Side-chain replacements in a minibinder against biotin carboxyl carrier protein

The target is the biotin carboxyl carrier protein subunit of acetyl-CoA carboxylase from Gammaproteobacteria.

Target sequence: MELDISTHVSGQIWKLEVSEGEMVSKEQIICIVECMKMEIPIVAAESGHLKCWHVSEQDSVIEGQSIGVLVKGV

Starting binder sequence: DEEDITEEDIREAIRLFRSLLKEFRRAAKEGDVAAMVRVLADMAKLLKRLSPREEAPEELRRRWRKALRERDWEGFAEVMQERFQSVVRKLLQ

Computed backbone of the complex, before any changes:
Amino acid sequence: MELDISTHVSGQIWKLEVSEGEMVSKEQIICIVECMKMEIPIVAAESGHLKCWHVSEQDSVIEGQSIGVLVKGV
Amino acid sequence: DEEDITEEDIREAIRLFRSLLKEFRRAAKEGDVAAMVRVLADMAKLLKRLSPREEAPEELRRRWRKALRERDWEGFAEVMQERFQSVVRKLLQ
């Protein structure tokens, strides 16, 4: 079903690696958050597709913030 | 300017970082990438707490980006360990 995508760190959205509607595999890097000049990857928890992003590149984000929605599915 | 960080704080950070490395190794053995990423995030937060203004040396940043391109999870851990050791060394000077 739908899964929340949240950031584990505060920082800035460096790169959104996938577009809305795009298929993703479990453990695929889907977003990168820059914290302390380190690119911290965020991975898909399950295979499926990206429903939407709530953020854009360069946006500031806070730890625990929801940044998008993944639809689980094979 | 590290006036708020005591020697006791450094010892606690060392214990925490060692625990995070242990968790990372466990996740890597199990192939649990989500757990590995979560542990890397916790390591980054610890580093930010100890040295909020200091950026990683250019060599370590290059190795980090290489690990990212290659999906080299062990490489991430190695860079984090070296970064943590460097920060601790500076705090103890």
């Amino acid at each position: 079903m739908e899964l929340d995508i949240s950031t584990h760190v505060s920082g800035q959205i460096w790169k959104l690696e996938v577009s809305e509607g795009e298929m993703v595999s479990k453990e695929q890097i889907i977003c990168i958050v820059e914290c302390m000049k380190m690119e911290i990857p965020i991975v898909a928890a399950e295979s499926g597709h990206l429903k939407c992003w709530h953020v854009s590149e360069q946006d500031s984000v806070i730890e625990g913030q929801s940044i998008g929605v993944l639809v689980k599915g094979v | 300017d590290e006036e708020d960080i005591t020697e006791e704080d450094i010892r606690e950070a060392i214990r925490l970082f060692r625990s995070l490395l242990k968790e990372f190794r466990r996740a890597a053995k199990e192939g649990d990438v989500a757990a590995m990423v979560r542990v890397l995030a916790d390591m980054a937060k610890l580093l930010k707490r100890l040295s909020p203004r200091e950026e990683a040396p250019e060599e370590l940043r290059r190795r980090w980006r290489k690990a990212l391109r290659e999906r080299d999870w062990e490489g991430f851990a190695e860079v984090m360990q070296e970064r943590f050791q460097s920060v601790v060394r500076k705090l103890l000077q």

All structures here are predicted, and every outcome is computed from their interfaces rather than measured.

1. Replacing binder residues in helix 3 with R61Q and R65N scores below the starting design, which remains the running best. Q61 still rests against target K37, but N65 hardly reaches target E39. Less positive charge near that glutamate may matter, though the replacements cannot be judged separately.

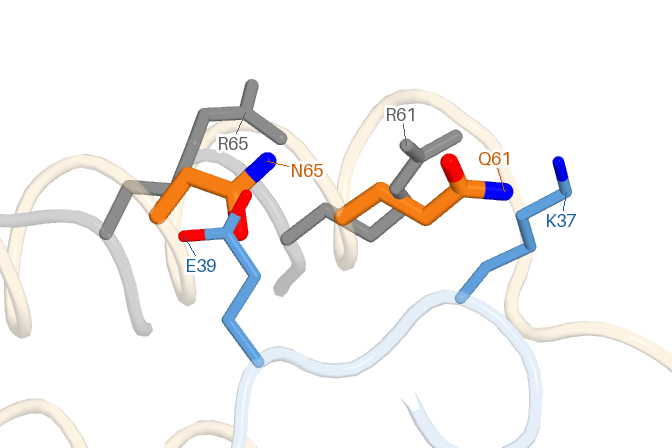
R61Q and R65N with target K37 and E39, showing old side chains in gray, new ones in orange and target residues in blue. These views use one predicted model apiece and draw its polar contacts as dashes; the discussion ignores those that don't recur across predictions.

2. L47M, in helix 2, scores below the running best. The leucine grazes target M36 and M38, whereas the methionine grazes only M36. A branched side chain may suit this nonpolar spot better, but the contact is faint either way.

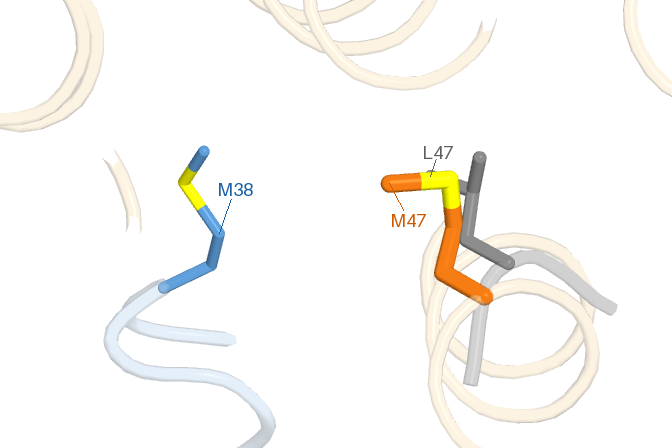
L47M with target M38.

3. Together, R11Y in helix 1 and E54A in a loop score above the running best, and both are carried forward. Position 11 has no lasting contact with the target before or after, position 54 still only brushes target M36, and binder E55 stops packing against target K37. These contacts do not explain the gain.

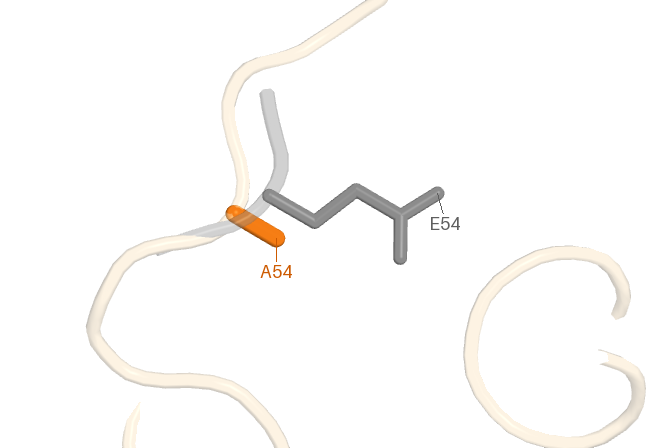
E54A, with no target residue near enough to draw.

4. The helix 3 pair R61V and L68E scores far below the running best. The binder shifts on the target: position 61 exchanges its contacts with target E34 and K37 for I32, while position 68 leaves target I32 and E39 and barely reaches E27. Binder V33 and W64 also lose hydrogen bonds, so the disruption spreads beyond the replaced residues.

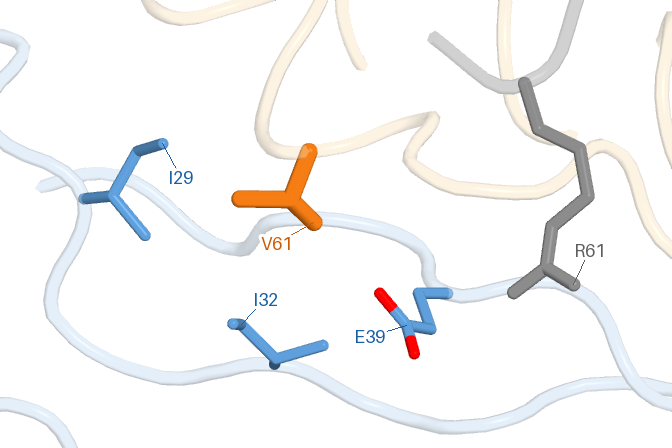
R61V with target I29, I32 and E39, the old binder laid onto the new pose.

5. With K45A in helix 2, the design scores below the running best. The lysine lies against target E63 and forms a salt bridge with it, while alanine makes no stable contact. Binder L68 gains packing on target P41, apparently too little to offset the lost charge pair.

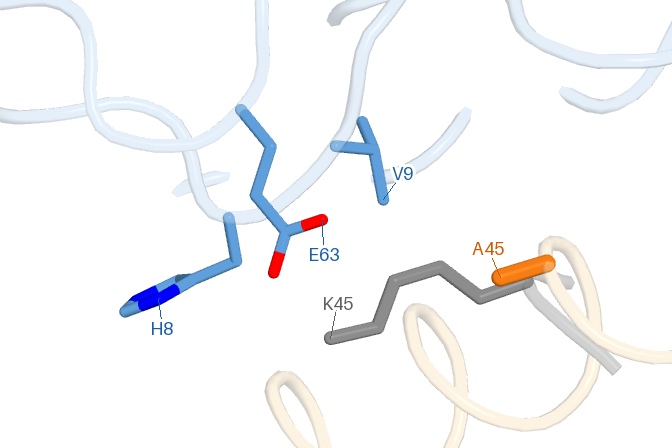
K45A with target H8, V9 and E63.

6. L68F scores far below the running best. The ring keeps the leucine's contact with target I32 but trades E39 for P41. Binder V33 loses its backbone hydrogen bond to target E27, and binder R61 its salt bridge to target E34. Hydrophobicity alone seems insufficient here, and the leucine's shape probably matters.

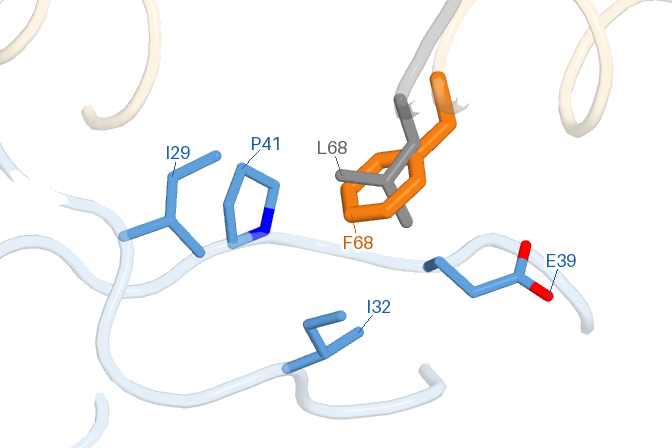
L68F with target I29, I32, E39 and P41.

7. Combining L47Y with the loop replacement P52L scores far below the running best. Position 47 still packs against target M38, and position 52 still skims M36. Elsewhere, some new packing appears, but binder K45, W64 and W73 lose packing on target E63, I40 and P41, respectively. Either the added bulk or the loss of a rigid proline could be responsible.

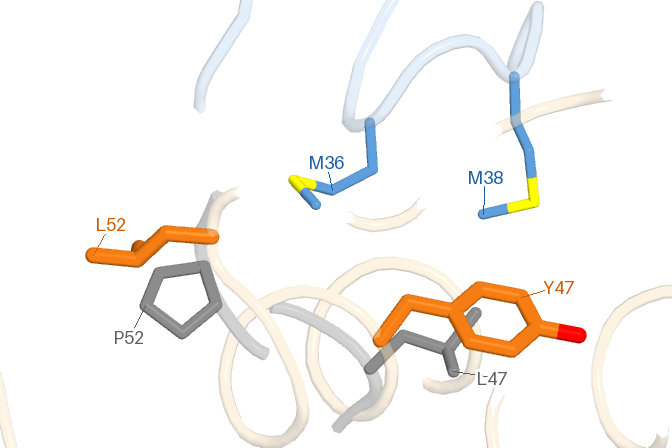
L47Y and P52L with target M36 and M38.

8. A41E in helix 2, made with R65L, scores below the running best. E41 fits more closely against target H8 and V9, and L65 against target E39, while binder R61 stops packing on target K37. Both replacements make the binder more negative against an acidic target, which may outweigh the closer fit.

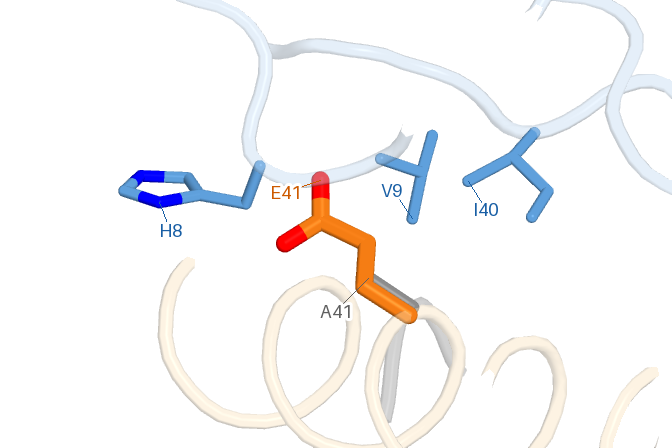
A41E with target H8, V9 and I40.

9. On its own, L68E scores far below the running best. The glutamate still touches target I32, but brings a negative charge close to target E17 and E39, making repulsion a likely cost. The same V33 hydrogen bond and R61 salt bridge disappear as with L68F. This replacement could suffice to account for the drop in trial 4.

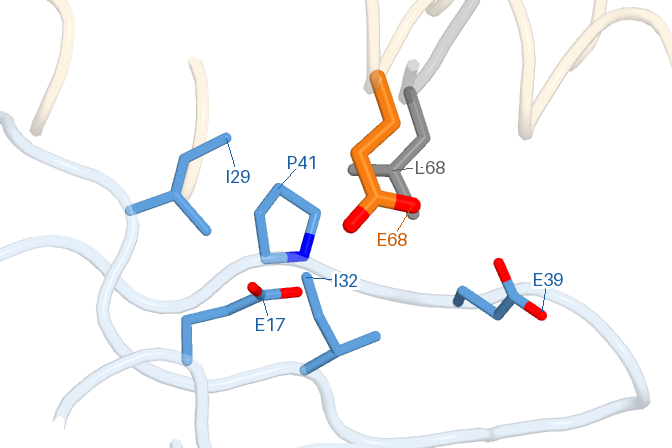
L68E with target E17, I29, I32, E39 and P41.

10. A34Q, in helix 2, scores about level with the running best and is not kept. Light contact with target E27 and V43 becomes light contact with H8 and V43. The binder's V33 hydrogen bond and R61 salt bridge vanish here too, so their loss alone is unlikely to explain the drops at position 68.

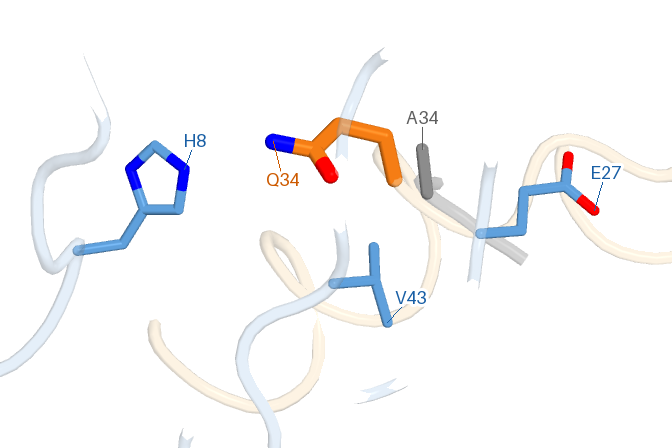
A34Q with target H8, E27 and V43.

11. The conservative helix 2 replacement V37L scores far below the running best. Both side chains sit on target P41 and V43, and binder V33 and L68 even gain packing. The contacts offer no clear explanation, though the space against this strand may be too tight for leucine.

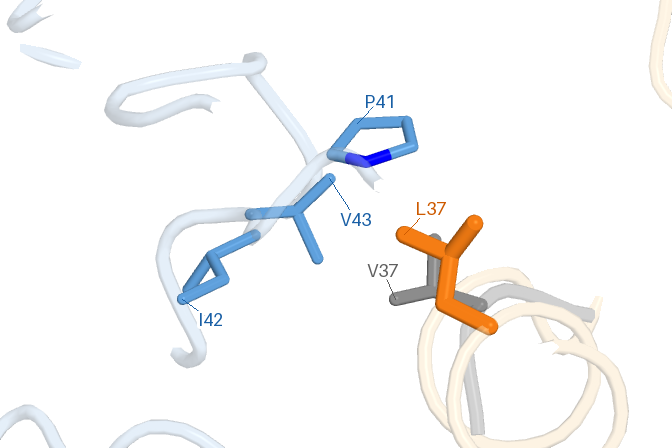
V37L with target P41, I42 and V43.

12. A44Y, also in helix 2, scores far below the running best. Alanine lightly touches target C35, M36, M38 and I40, whereas tyrosine presses against V9, C35 and M36. Binder R83 loses its hydrogen bond to the target M36 backbone, and R61 its salt bridge to target E34. The ring plausibly crowds a site suited to a small residue.

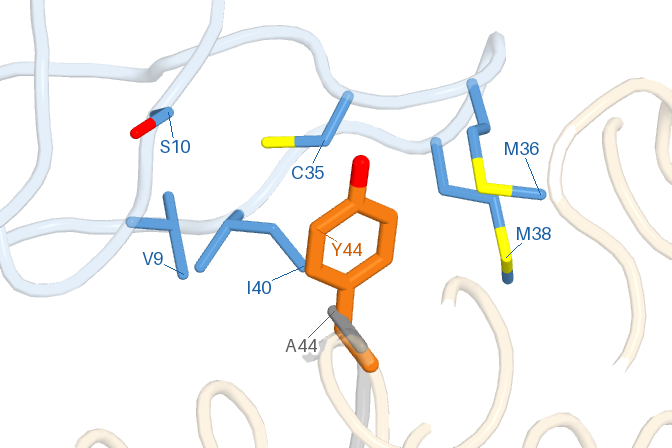
A44Y with target V9, S10, C35, M36, M38 and I40.

13. With K45Y, the design scores far below the running best. Tyrosine packs against target V9 and E63 and hydrogen-bonds to E63 and the S10 backbone, but the salt bridge is gone, as is binder V33's hydrogen bond. Taken with K45A, this suggests that positive charge matters here and that neutral contacts do not substitute for it.

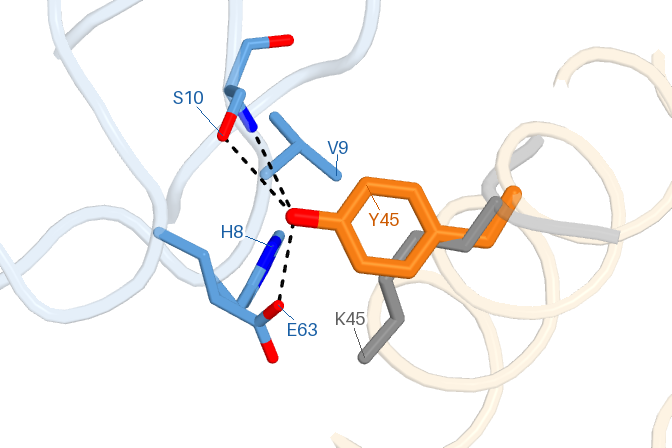
K45Y with target H8, V9, S10 and E63.

14. The loop replacement A56M scores above the running best and is carried forward. Alanine only grazes target M36 and K37, while methionine settles against K37. Its flexible, nonpolar side chain probably covers the hydrocarbon stem of that lysine.

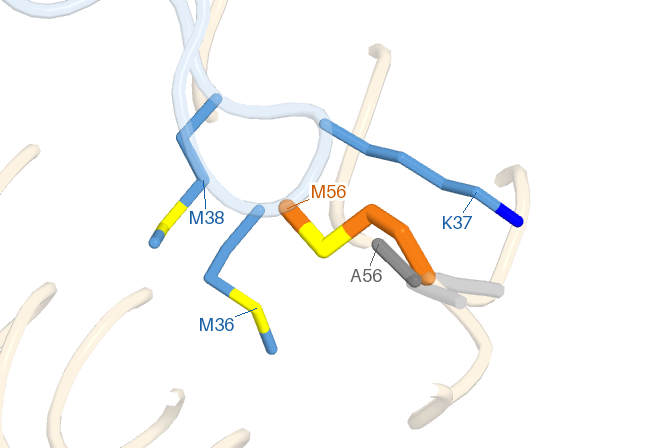
A56M with target M36, K37 and M38.

15. Paired with M80Q in helix 4, K45A scores below the new running best. Alanine gives up the salt bridge to target E63 and most of the contact with V9 and E63. Q80 still lies against target M38, and binder R83 gains packing on target M36. Since K45A was unfavorable alone, the effect of M80Q remains uncertain.

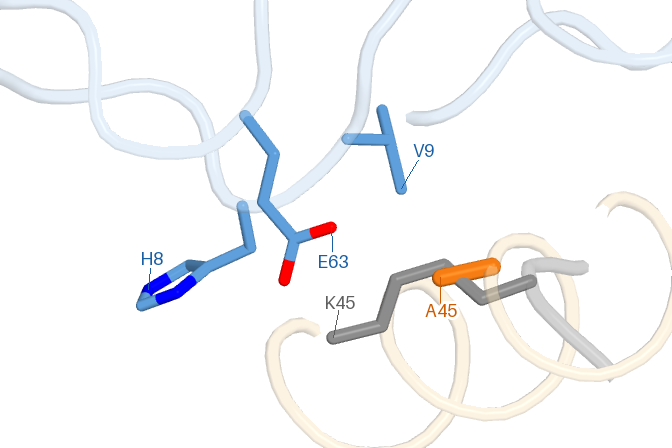
K45A with target H8, V9 and E63.

16. W64H in helix 3 and R83F in helix 4 together score far below the running best. Histidine keeps the tryptophan's contacts with target M38 and E39, including the hydrogen bond to the E39 backbone, but no longer covers I40. F83 swaps a hydrogen bond to the target M36 backbone for packing on M36 and M38. Among wider rearrangements, binder L68 leaves target I32.

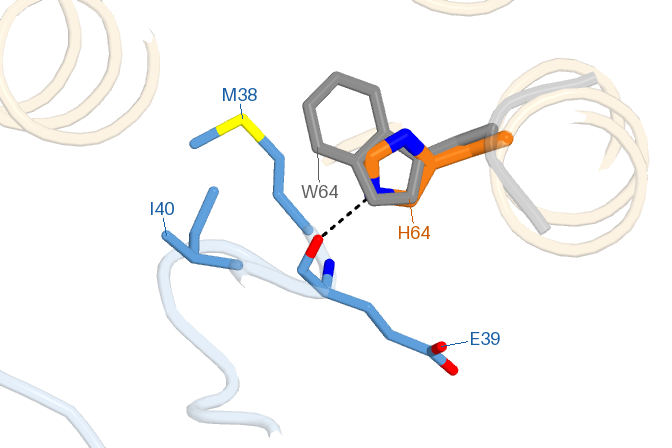
W64H with target M38, E39 and I40.

17. R83F alone scores below the running best. Phenylalanine again packs against target M36 and M38 but cannot donate the arginine's hydrogen bond. Despite new contacts from the binder's loop, V37 and W73 lose packing on target V43 and P41, respectively. The steeper fall in trial 16 suggests that W64H adds a cost of its own.

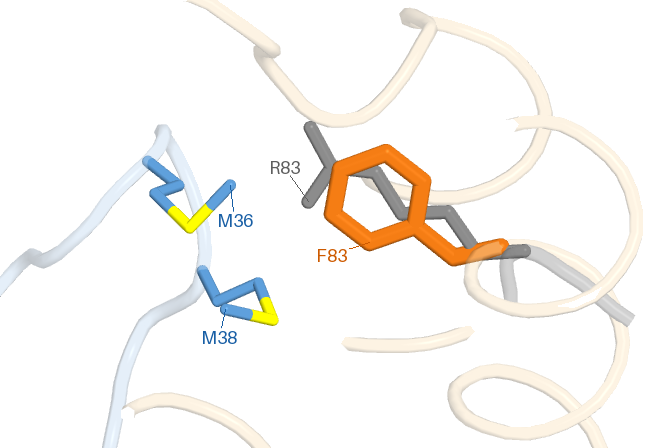
R83F with target M36 and M38.

18. R61G scores roughly the same as the running best and is not adopted. Glycine gives up the arginine's packing and hydrogen bond with target K37 and its salt bridge to E39, and binder R65 also loses its bridge to target E39. These interactions appear dispensable, which suggests that R65N may matter more than R61Q in trial 1.

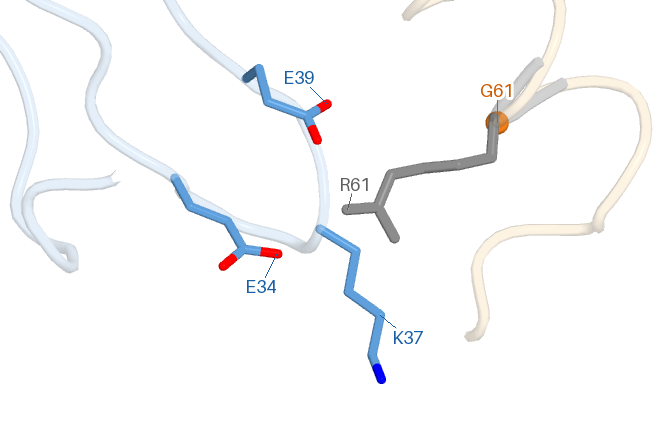
R61G with target E34, K37 and E39.

The best design overall comes from trial 14 and carries R11Y, E54A and A56M. It scores far above the starting design, and its interface is predicted with confidence.

Final binder sequence: DEEDITEEDIYEAIRLFRSLLKEFRRAAKEGDVAAMVRVLADMAKLLKRLSPRAEMPEELRRRWRKALRERDWEGFAEVMQERFQSVVRKLLQ

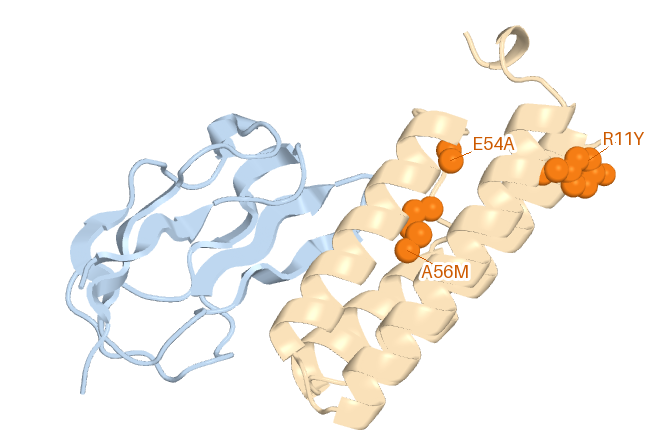
The final complex, with the target in pale blue, the binder in pale orange and side chains that differ from the start as orange spheres.

Against this target, the predictions favor a close nonpolar fit along the stretch from I32 to V43. On the binder, that means valine at 37 against target P41 and V43, leucine at 68 against target I32, and probably tryptophan at 64 across target M38 to I40. They also favor a small residue at 44 and leucine at 47 near the target's methionines, and methionine at 56 against target K37.

The polar contacts best supported are binder K45 pairing with target E63 and binder R83 donating a hydrogen bond to the target M36 backbone, while binder positions 34 and 61 appear more tolerant. The predictions disfavor extra bulk at binder positions 37, 44 and 68, an acidic residue at 68, and loss of the positive charge at 45, even when the replacement makes new contacts.